Biochemist: How does a small protein grip a surface where exposed hydrocarbon sits beside charged groups and open backbone? The target is subunit S of Fusobacterium methylaspartate mutase, and the binder is a 64-residue minibinder.

Target: MQSQQYKILIGVIGEDIHETGNKIIAQILEHDGFEVINLGIQASPSSFVKYSKQENVTAIIVSSLYGRGKEDCKHLMKLFQEDSLFHPPIYLGGYLASPDENWKEVEDFYLKLGFTRVYKPGTPIEKTIADLREDLMIPCEVF

Starting binder: PNFTPEEEEYLDALAFIILNAGFIIFTGEQLDYFEDAFHYLKEKYGLTDKQLLDIMFERADEMQ

Folding the sequences together gives this model.
């Protein structure tokens, strides 16, 4: 059997138009051996739910860049709760807090919505990948 | 491709995103700059997303 392809669904939730970071995340994931299902920018909450099921993804990485993250993410997590008792792990990052905000309070808000892990702005995607491998017990690639 | 000195600065900036960013980063003005640099290099040199991303990752490796 060739290396098992784990499918990771990614996207930028909300109405942001900045796509370069999302493309970089996709390529980092691909270099680490993952298959990437990329919703791109301006991904609706419903599209995350739809494609996570349609593609039977292993995990979901949500980026929020435009400052409406709380509203968009509340909508997203509500849709997952209404759709099924189970969803894959969901990791959240991006511009979740301005420098003036208390990170612990912002982090707690998102964790209470049901996200598996929530990342402070500026956290490298490699940290998320390592956490994802740990949470899902995905071994490192063998050559 | 043979990048001009100005284009080398664009590539350095794009590679810096890889080294530091993961999820986020920067002011809206900085994000616009990165978007403009990325699309400019793609169009000028006829590159696909993957081709330019490969160049950016190679540059990021060289910068470490």
């Amino acid at each position: 059997m060739q290396s098992q392809q784990y499918k990771i669904l990614i996207g930028v939730i909300g109405e942001d138009i900045h796509e370069t970071g999302n493309k970089i995340i996709a390529q980092i994931l691909e270099h680490d051996g993952f298959e990437v299902i990329n919703l791109g920018i301006q991904a609706s909450p419903s599209s995350f739910v739809k494609y996570s099921k349609q593609e039977n993804v292993t995990a979901i990485i949500v980026s929020s860049l435009y400052g409406r993250g709380k509203e968009d993410c509340k909508h997203l997590m509500k849709l997952f709760q209404e759709d099924s008792l189970f969803h894959p792990p969901i990791y959240l990052g991006g511009y979740l807090a301005s420098p003036d905000e208390n990170w612990k309070e912002v982090e707690d808000f998102y964790l209470k919505l049901g996200f598996t892990r929530v990342y402070k702005p500026g956290t490298p995607i490699e940290k998320t990948i390592a956490d994802l491998r740990e949470d899902l017990m995905i071994p490192c690639e063998v050559f | 491709p043979n990048f001009t000195p100005e284009e080398e600065e664009y590539l350095d900036a794009l590679a810096f995103i890889i080294l530091n960013a993961g999820f986020i980063i920067f002011t809206g003005e900085q994000l616009d700059y990165f978007e403009d640099a990325f699309h400019y290099l793609k169009e000028k040199y006829g590159l696909t997303d993957k081709q330019l991303l490969d160049i950016m990752f190679e540059r990021a490796d060289e910068m470490q």

Structural biologist: It has to cover the greasy parts while giving buried polar groups partners to replace water. All structures and binding changes here are computed, and none is confirmed by measurement.

Biochemist: Take F23E with I24G, in the binder's loop. F23 rests against target I61, G93, G94, Y119 and I125, while binder I24 skims G94, Y95, P121 and G122. What happens to binding?

Structural biologist: Predicted binding becomes far stronger, making this the running best. E23 has no steady partner, but binder F26 gains a backbone hydrogen bond to target Y66, which binder L31 also meets. Glycine may let the loop settle differently, though this pair cannot separate the mutations.

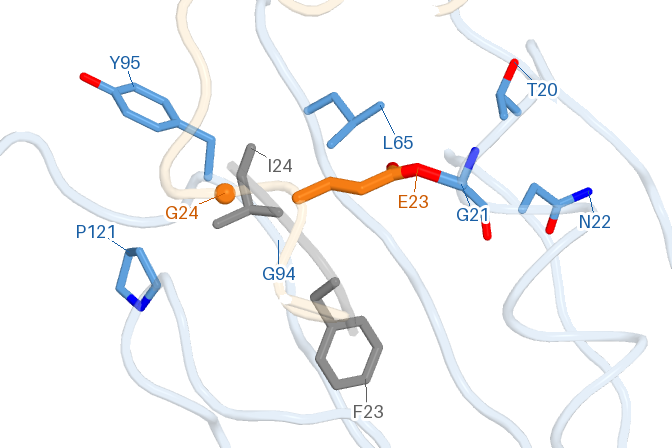
F23E and I24G near target G94, Y95 and P121, with the old binder overlaid on the new pose, old side chains gray, new ones orange and target residues blue. Each close-up shows one of several predicted models, with close polar atoms joined by dashes; only those that persist from model to model count as bonds in the text.

Biochemist: Binder E23 is now unengaged, and G24 grazes target G94, Y95 and P121. Does E23Y with G24I enhance affinity?

Structural biologist: No, predicted affinity is greatly diminished. The mutant cannot be placed reliably, so its contacts offer no explanation.

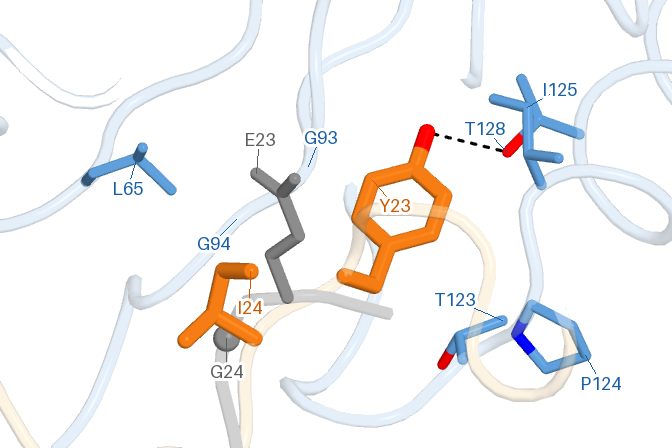
E23Y and G24I, with target G93, G94, P124 and I125.

Biochemist: Imagine G24I paired instead with G28S, replacing that loop glycine and another that brushes target H18 and Y66. How would affinity compare?

Structural biologist: It is predicted to be lower. Binder I24 finds no steady contact, S28 remains marginal, and the hydrogen bonds from binder F26 to target Y66 and binder H39 to target E19 disappear. A branched residue at 24 may distort the loop.

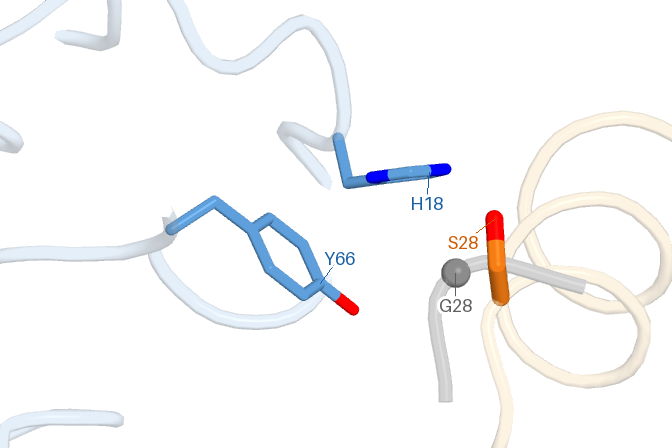
G28S beside target H18 and Y66.

Biochemist: In binder helix 2, L31 lies against target H18 and Y66, and D32 hydrogen-bonds to H18. What consequence do L31A and D32F have?

Structural biologist: Modelled binding becomes far weaker. A31 reaches only H18, F32 trades the hydrogen bond for contact with target I17, and the loop's bond to Y66 goes. The new hydrophobic contact apparently cannot repay those losses.

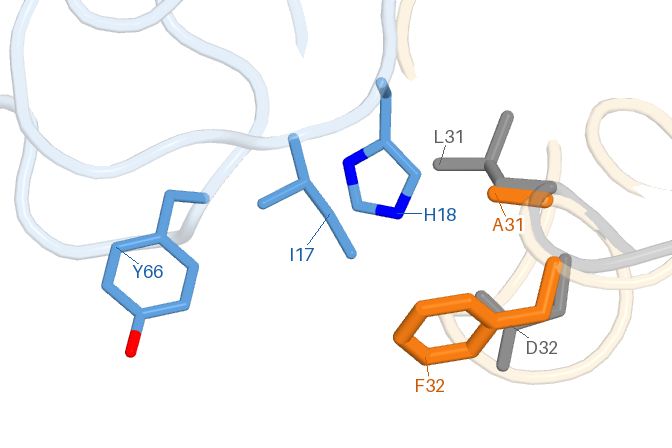
L31A and D32F, with target I17, H18 and Y66.

Biochemist: Binder F34 grazes target T20, while F57, in helix 3, covers target I24, Q27 and I28. Does F34I with F57K improve on the running best?

Structural biologist: No, computed affinity falls sharply, with no dependable pose. Putting a charge over two isoleucines is plausibly costly, but F34I could contribute too.

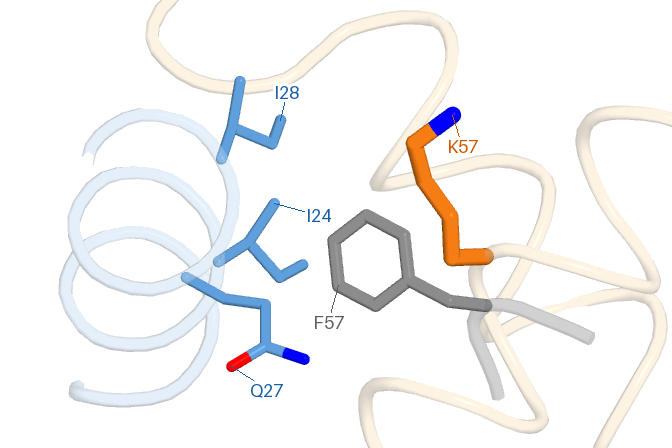
F57K, with target I24, Q27 and I28.

Biochemist: Suppose the only mutation is F38E, in helix 2, where the ring leans on target K23. How does affinity compare?

Structural biologist: It is much lower in the prediction, and the binding geometry is uncertain. Although glutamate could pair with lysine, this position probably needs a ring against the lysine's hydrocarbon stem or within the binder's own core.

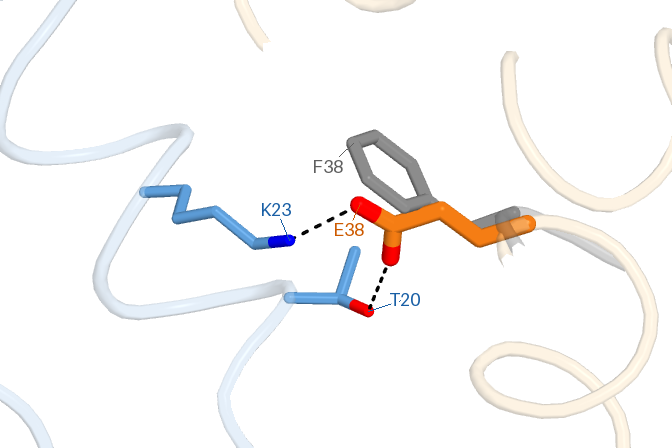
F38E, with target T20 and K23.

Biochemist: What does G24Y alone do, given that the glycine only skims target G94, Y95 and P121?

Structural biologist: Predicted binding weakens greatly, even though the tyrosine contacts target L65, G93, G94 and G122. Those added contacts don't explain the loss. Glycine may permit a backbone shape that larger residues strain.

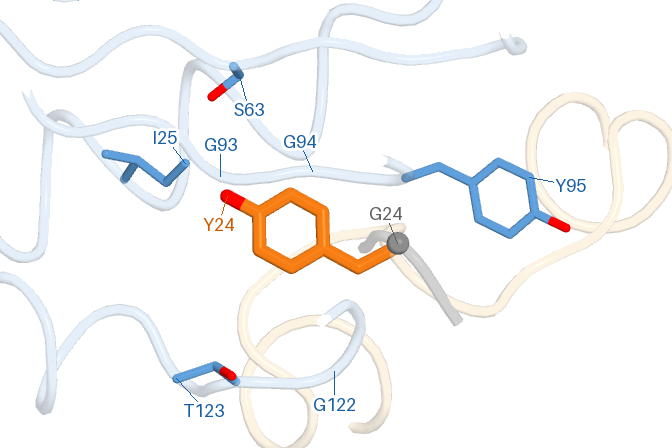
G24Y, with target G93, G94, Y95 and G122.

Biochemist: E35, in binder helix 2, touches target H18 and hydrogen-bonds to T20 and the backbone of E19 and T20, close to E19's negative charge. Does E35D enhance affinity?

Structural biologist: Yes, greatly in the prediction, and it becomes the running best. D35 keeps those hydrogen bonds, and binder F57 adds contact with target H31. A carboxylate suits the free backbone NH groups at a helix's start, and the shorter side chain probably fits there more easily.

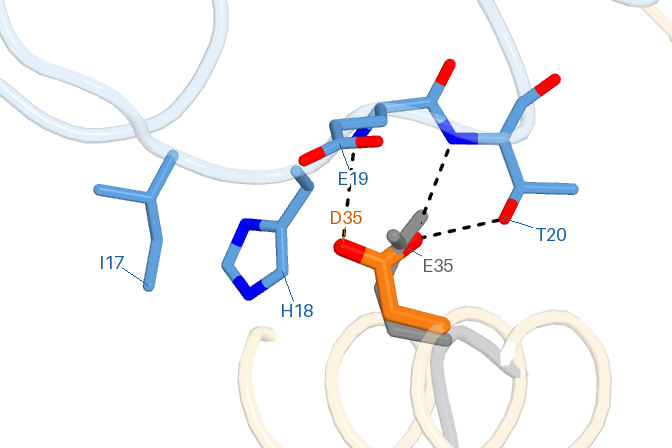
E35D beside target H18, E19 and T20.

Biochemist: Picture I17Q with I18V in binder helix 1. Both isoleucines touch target I24, and the first also meets T20. How would affinity compare?

Structural biologist: It is predicted to be higher, so both join the running best. They keep the same partners, while binder F38 regains contact with target T20. The helices may seat more comfortably, but neither mutation can take the credit alone.

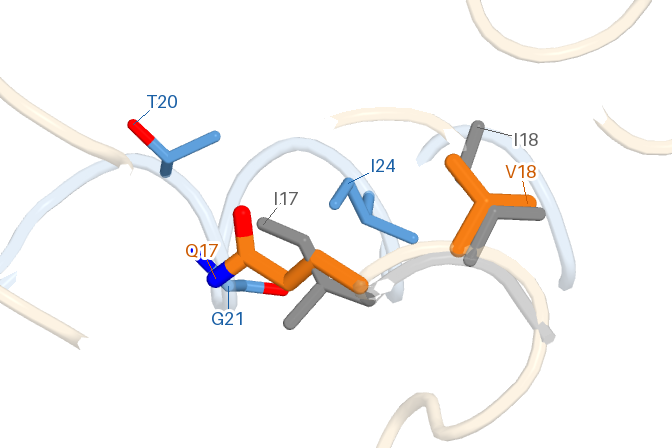
I17Q and I18V, with target T20, G21 and I24.

Biochemist: Binder D35 holds target E19 and T20, and L53, in helix 3, rests on target K23 and I24. What follows from D35G with L53W?

Structural biologist: Binding is expected to be far weaker, and no trustworthy pose emerges. Glycine removes the hydrogen-bonding carboxylate and tryptophan may crowd the target helix; either could be responsible.

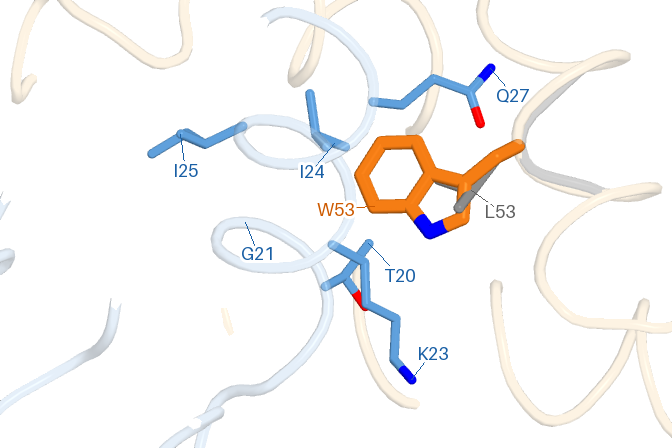
L53W overlaid on the earlier design's pose, with target K23, I24 and Q27.

Biochemist: M56, also in binder helix 3, touches target I24. Does M56L raise affinity?

Structural biologist: No, predicted affinity is comparable, so methionine stays. Leucine makes no steady target contact, suggesting that this one contributes little.

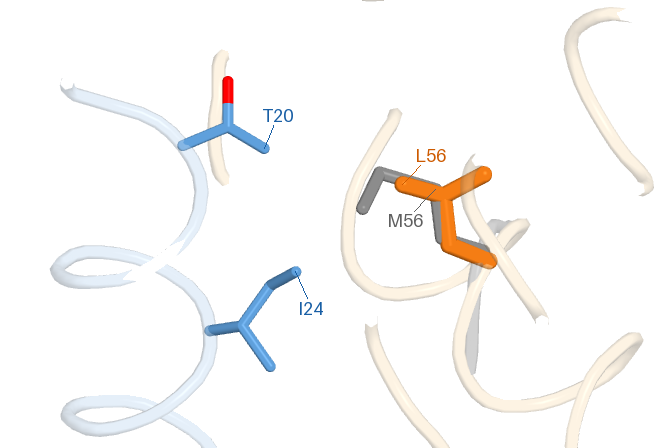
M56L, with target T20 and I24.

Biochemist: In the running best, binder E23 now lies along target G122, T123 and P124, with a backbone hydrogen bond to G122. How would a version with only E23F compare?

Structural biologist: Modelled affinity is roughly unchanged, and glutamate stays. The ring reaches target residues including I61, Y119 and I125, and the loop gains backbone bonds, but binder F26 and L31 release target Y66. These effects may cancel. This also points toward I24G as the source of the earlier loop gain, although the background differs.

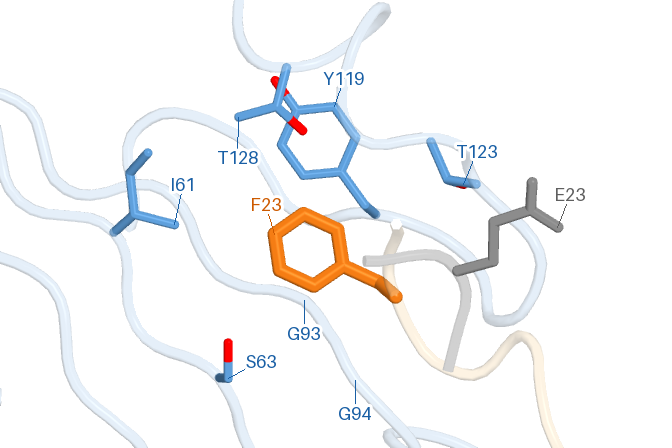
E23F, with target I61, G93, G94 and Y119.

Biochemist: Binder F38 now sits against target T20 and K23. What consequence does F38Y have?

Structural biologist: Essentially none for predicted binding, so it isn't kept. Tyrosine retains both contacts, which fits a need for the ring that glutamate lacks.

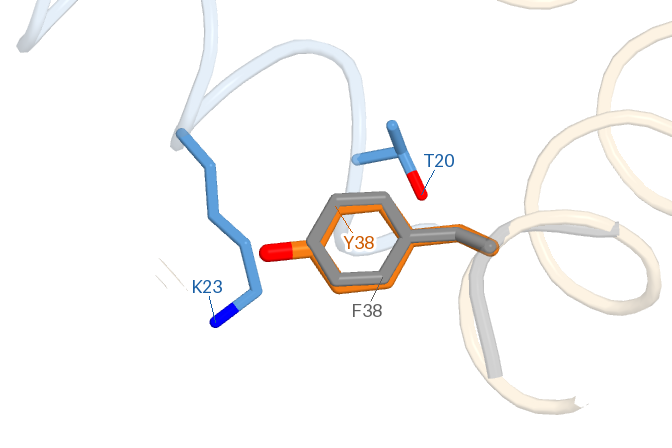
F38Y beside target T20 and K23.

Biochemist: Does E23T with I25V enhance affinity? Binder E23 follows target G122 through P124, and binder I25 grazes P121 and G122.

Structural biologist: No, computed affinity is comparable, and the running best stands. Both replacements preserve the contacts, probably because a backbone hydrogen bond needs no particular side chain and position 25 is peripheral.

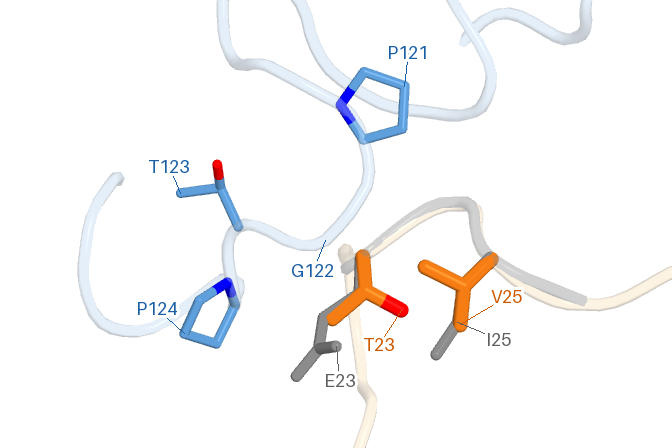
E23T and I25V, with target P121, G122, T123 and P124.

Biochemist: Imagine L14T with A21M. L14, in binder helix 1, brushes target T20, and loop residue A21 shares a backbone hydrogen bond with target I125. Where would affinity lie?

Structural biologist: Far lower, by prediction. T14 has no steady partner. M21 meets target G21, I24, I25 and I28, but its backbone bond and the binder's hold on target Y66 vanish. Its bulk may displace the loop, while threonine could unsettle helix 1.

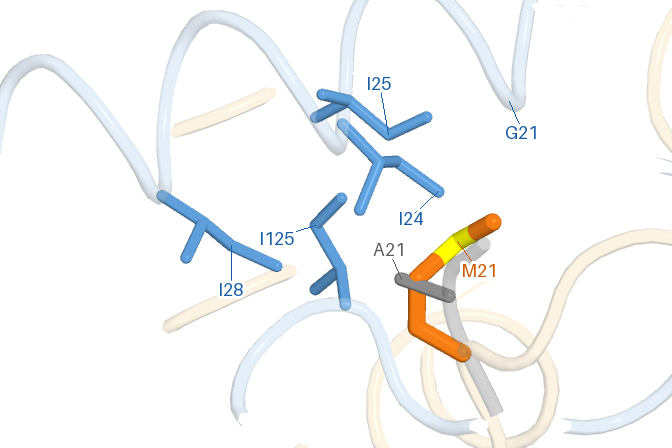
A21M, with target G21, I24, I25, I28 and I125.

Biochemist: What do E23M and T27S do to binding? In the binder's loop, E23 bonds to target G122 and T27 lightly touches Y66.

Structural biologist: Predicted binding is about the same, and neither is retained. M23 reaches target I61, S63 and G93, S27 grazes Y95, and binder F26 switches its backbone bond from Y66 to Y95. As with E23F, the loop seems to have a comparable alternative arrangement.

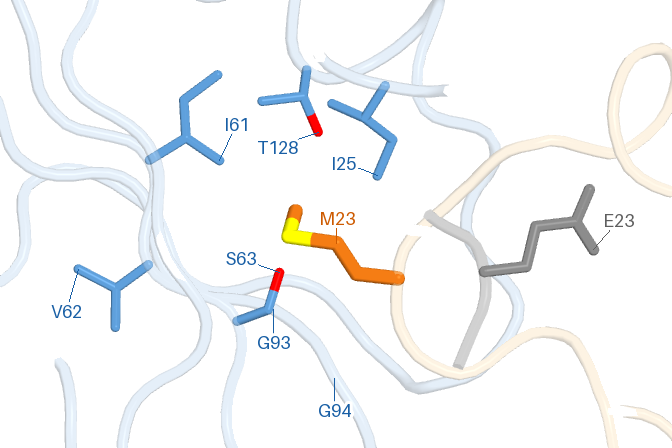
E23M, with target I61, S63 and G93.

Biochemist: Binder L53 and M56 both cover target I24, and L53 also touches K23. Does L53H with M56L improve affinity?

Structural biologist: No, it is diminished in the prediction. H53 contacts target K23 and Q27, and neither replacement covers I24. Binder F38 loses K23, and D54 loses its hydrogen bond to Q27. Since M56L alone is neutral, the more polar histidine is the likely cause.

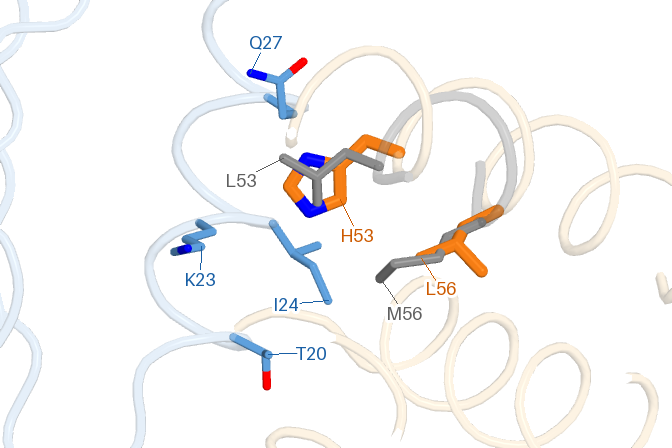
L53H and M56L, with target K23, I24 and Q27.

Biochemist: Which design ranks best overall?

Structural biologist: The one carrying I17Q, I18V, F23E, I24G and E35D. It has a confidently modelled interface and is predicted to bind far better than the start.

Its sequence is: PNFTPEEEEYLDALAFQVLNAGEGIFTGEQLDYFDDAFHYLKEKYGLTDKQLLDIMFERADEMQ

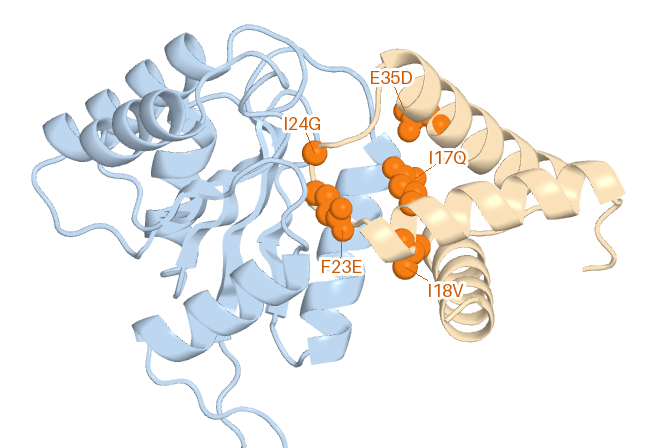
The whole final complex, with the target pale blue, the binder pale orange and side chains that differ from the start as orange spheres.

Biochemist: So what does this target want from a binder?

Structural biologist: The predictions favor a short carboxylate at binder position 35, facing the backbone of target E19 and T20, and glycine at binder position 24. They favor hydrophobic cover along the target helix from T20 to H31, with phenylalanine or tyrosine at binder 38, leucine at 53 and probably phenylalanine at 57, helped by the Q17 and V18 pair. Binder L31 and D32 hold target H18, and binder D49 forms a salt bridge with target K23.

Binder position 23 accepts varied chemistry, and 56 tolerates leucine. The predictions argue against bulk at 24 and an acid at 38, and, less certainly because the mutations come in pairs, against bulk at 21 and polar residues at 53 or 57. Extra hydrophobic contact is a doubtful bargain wherever it costs the loop its backbone hydrogen bonds.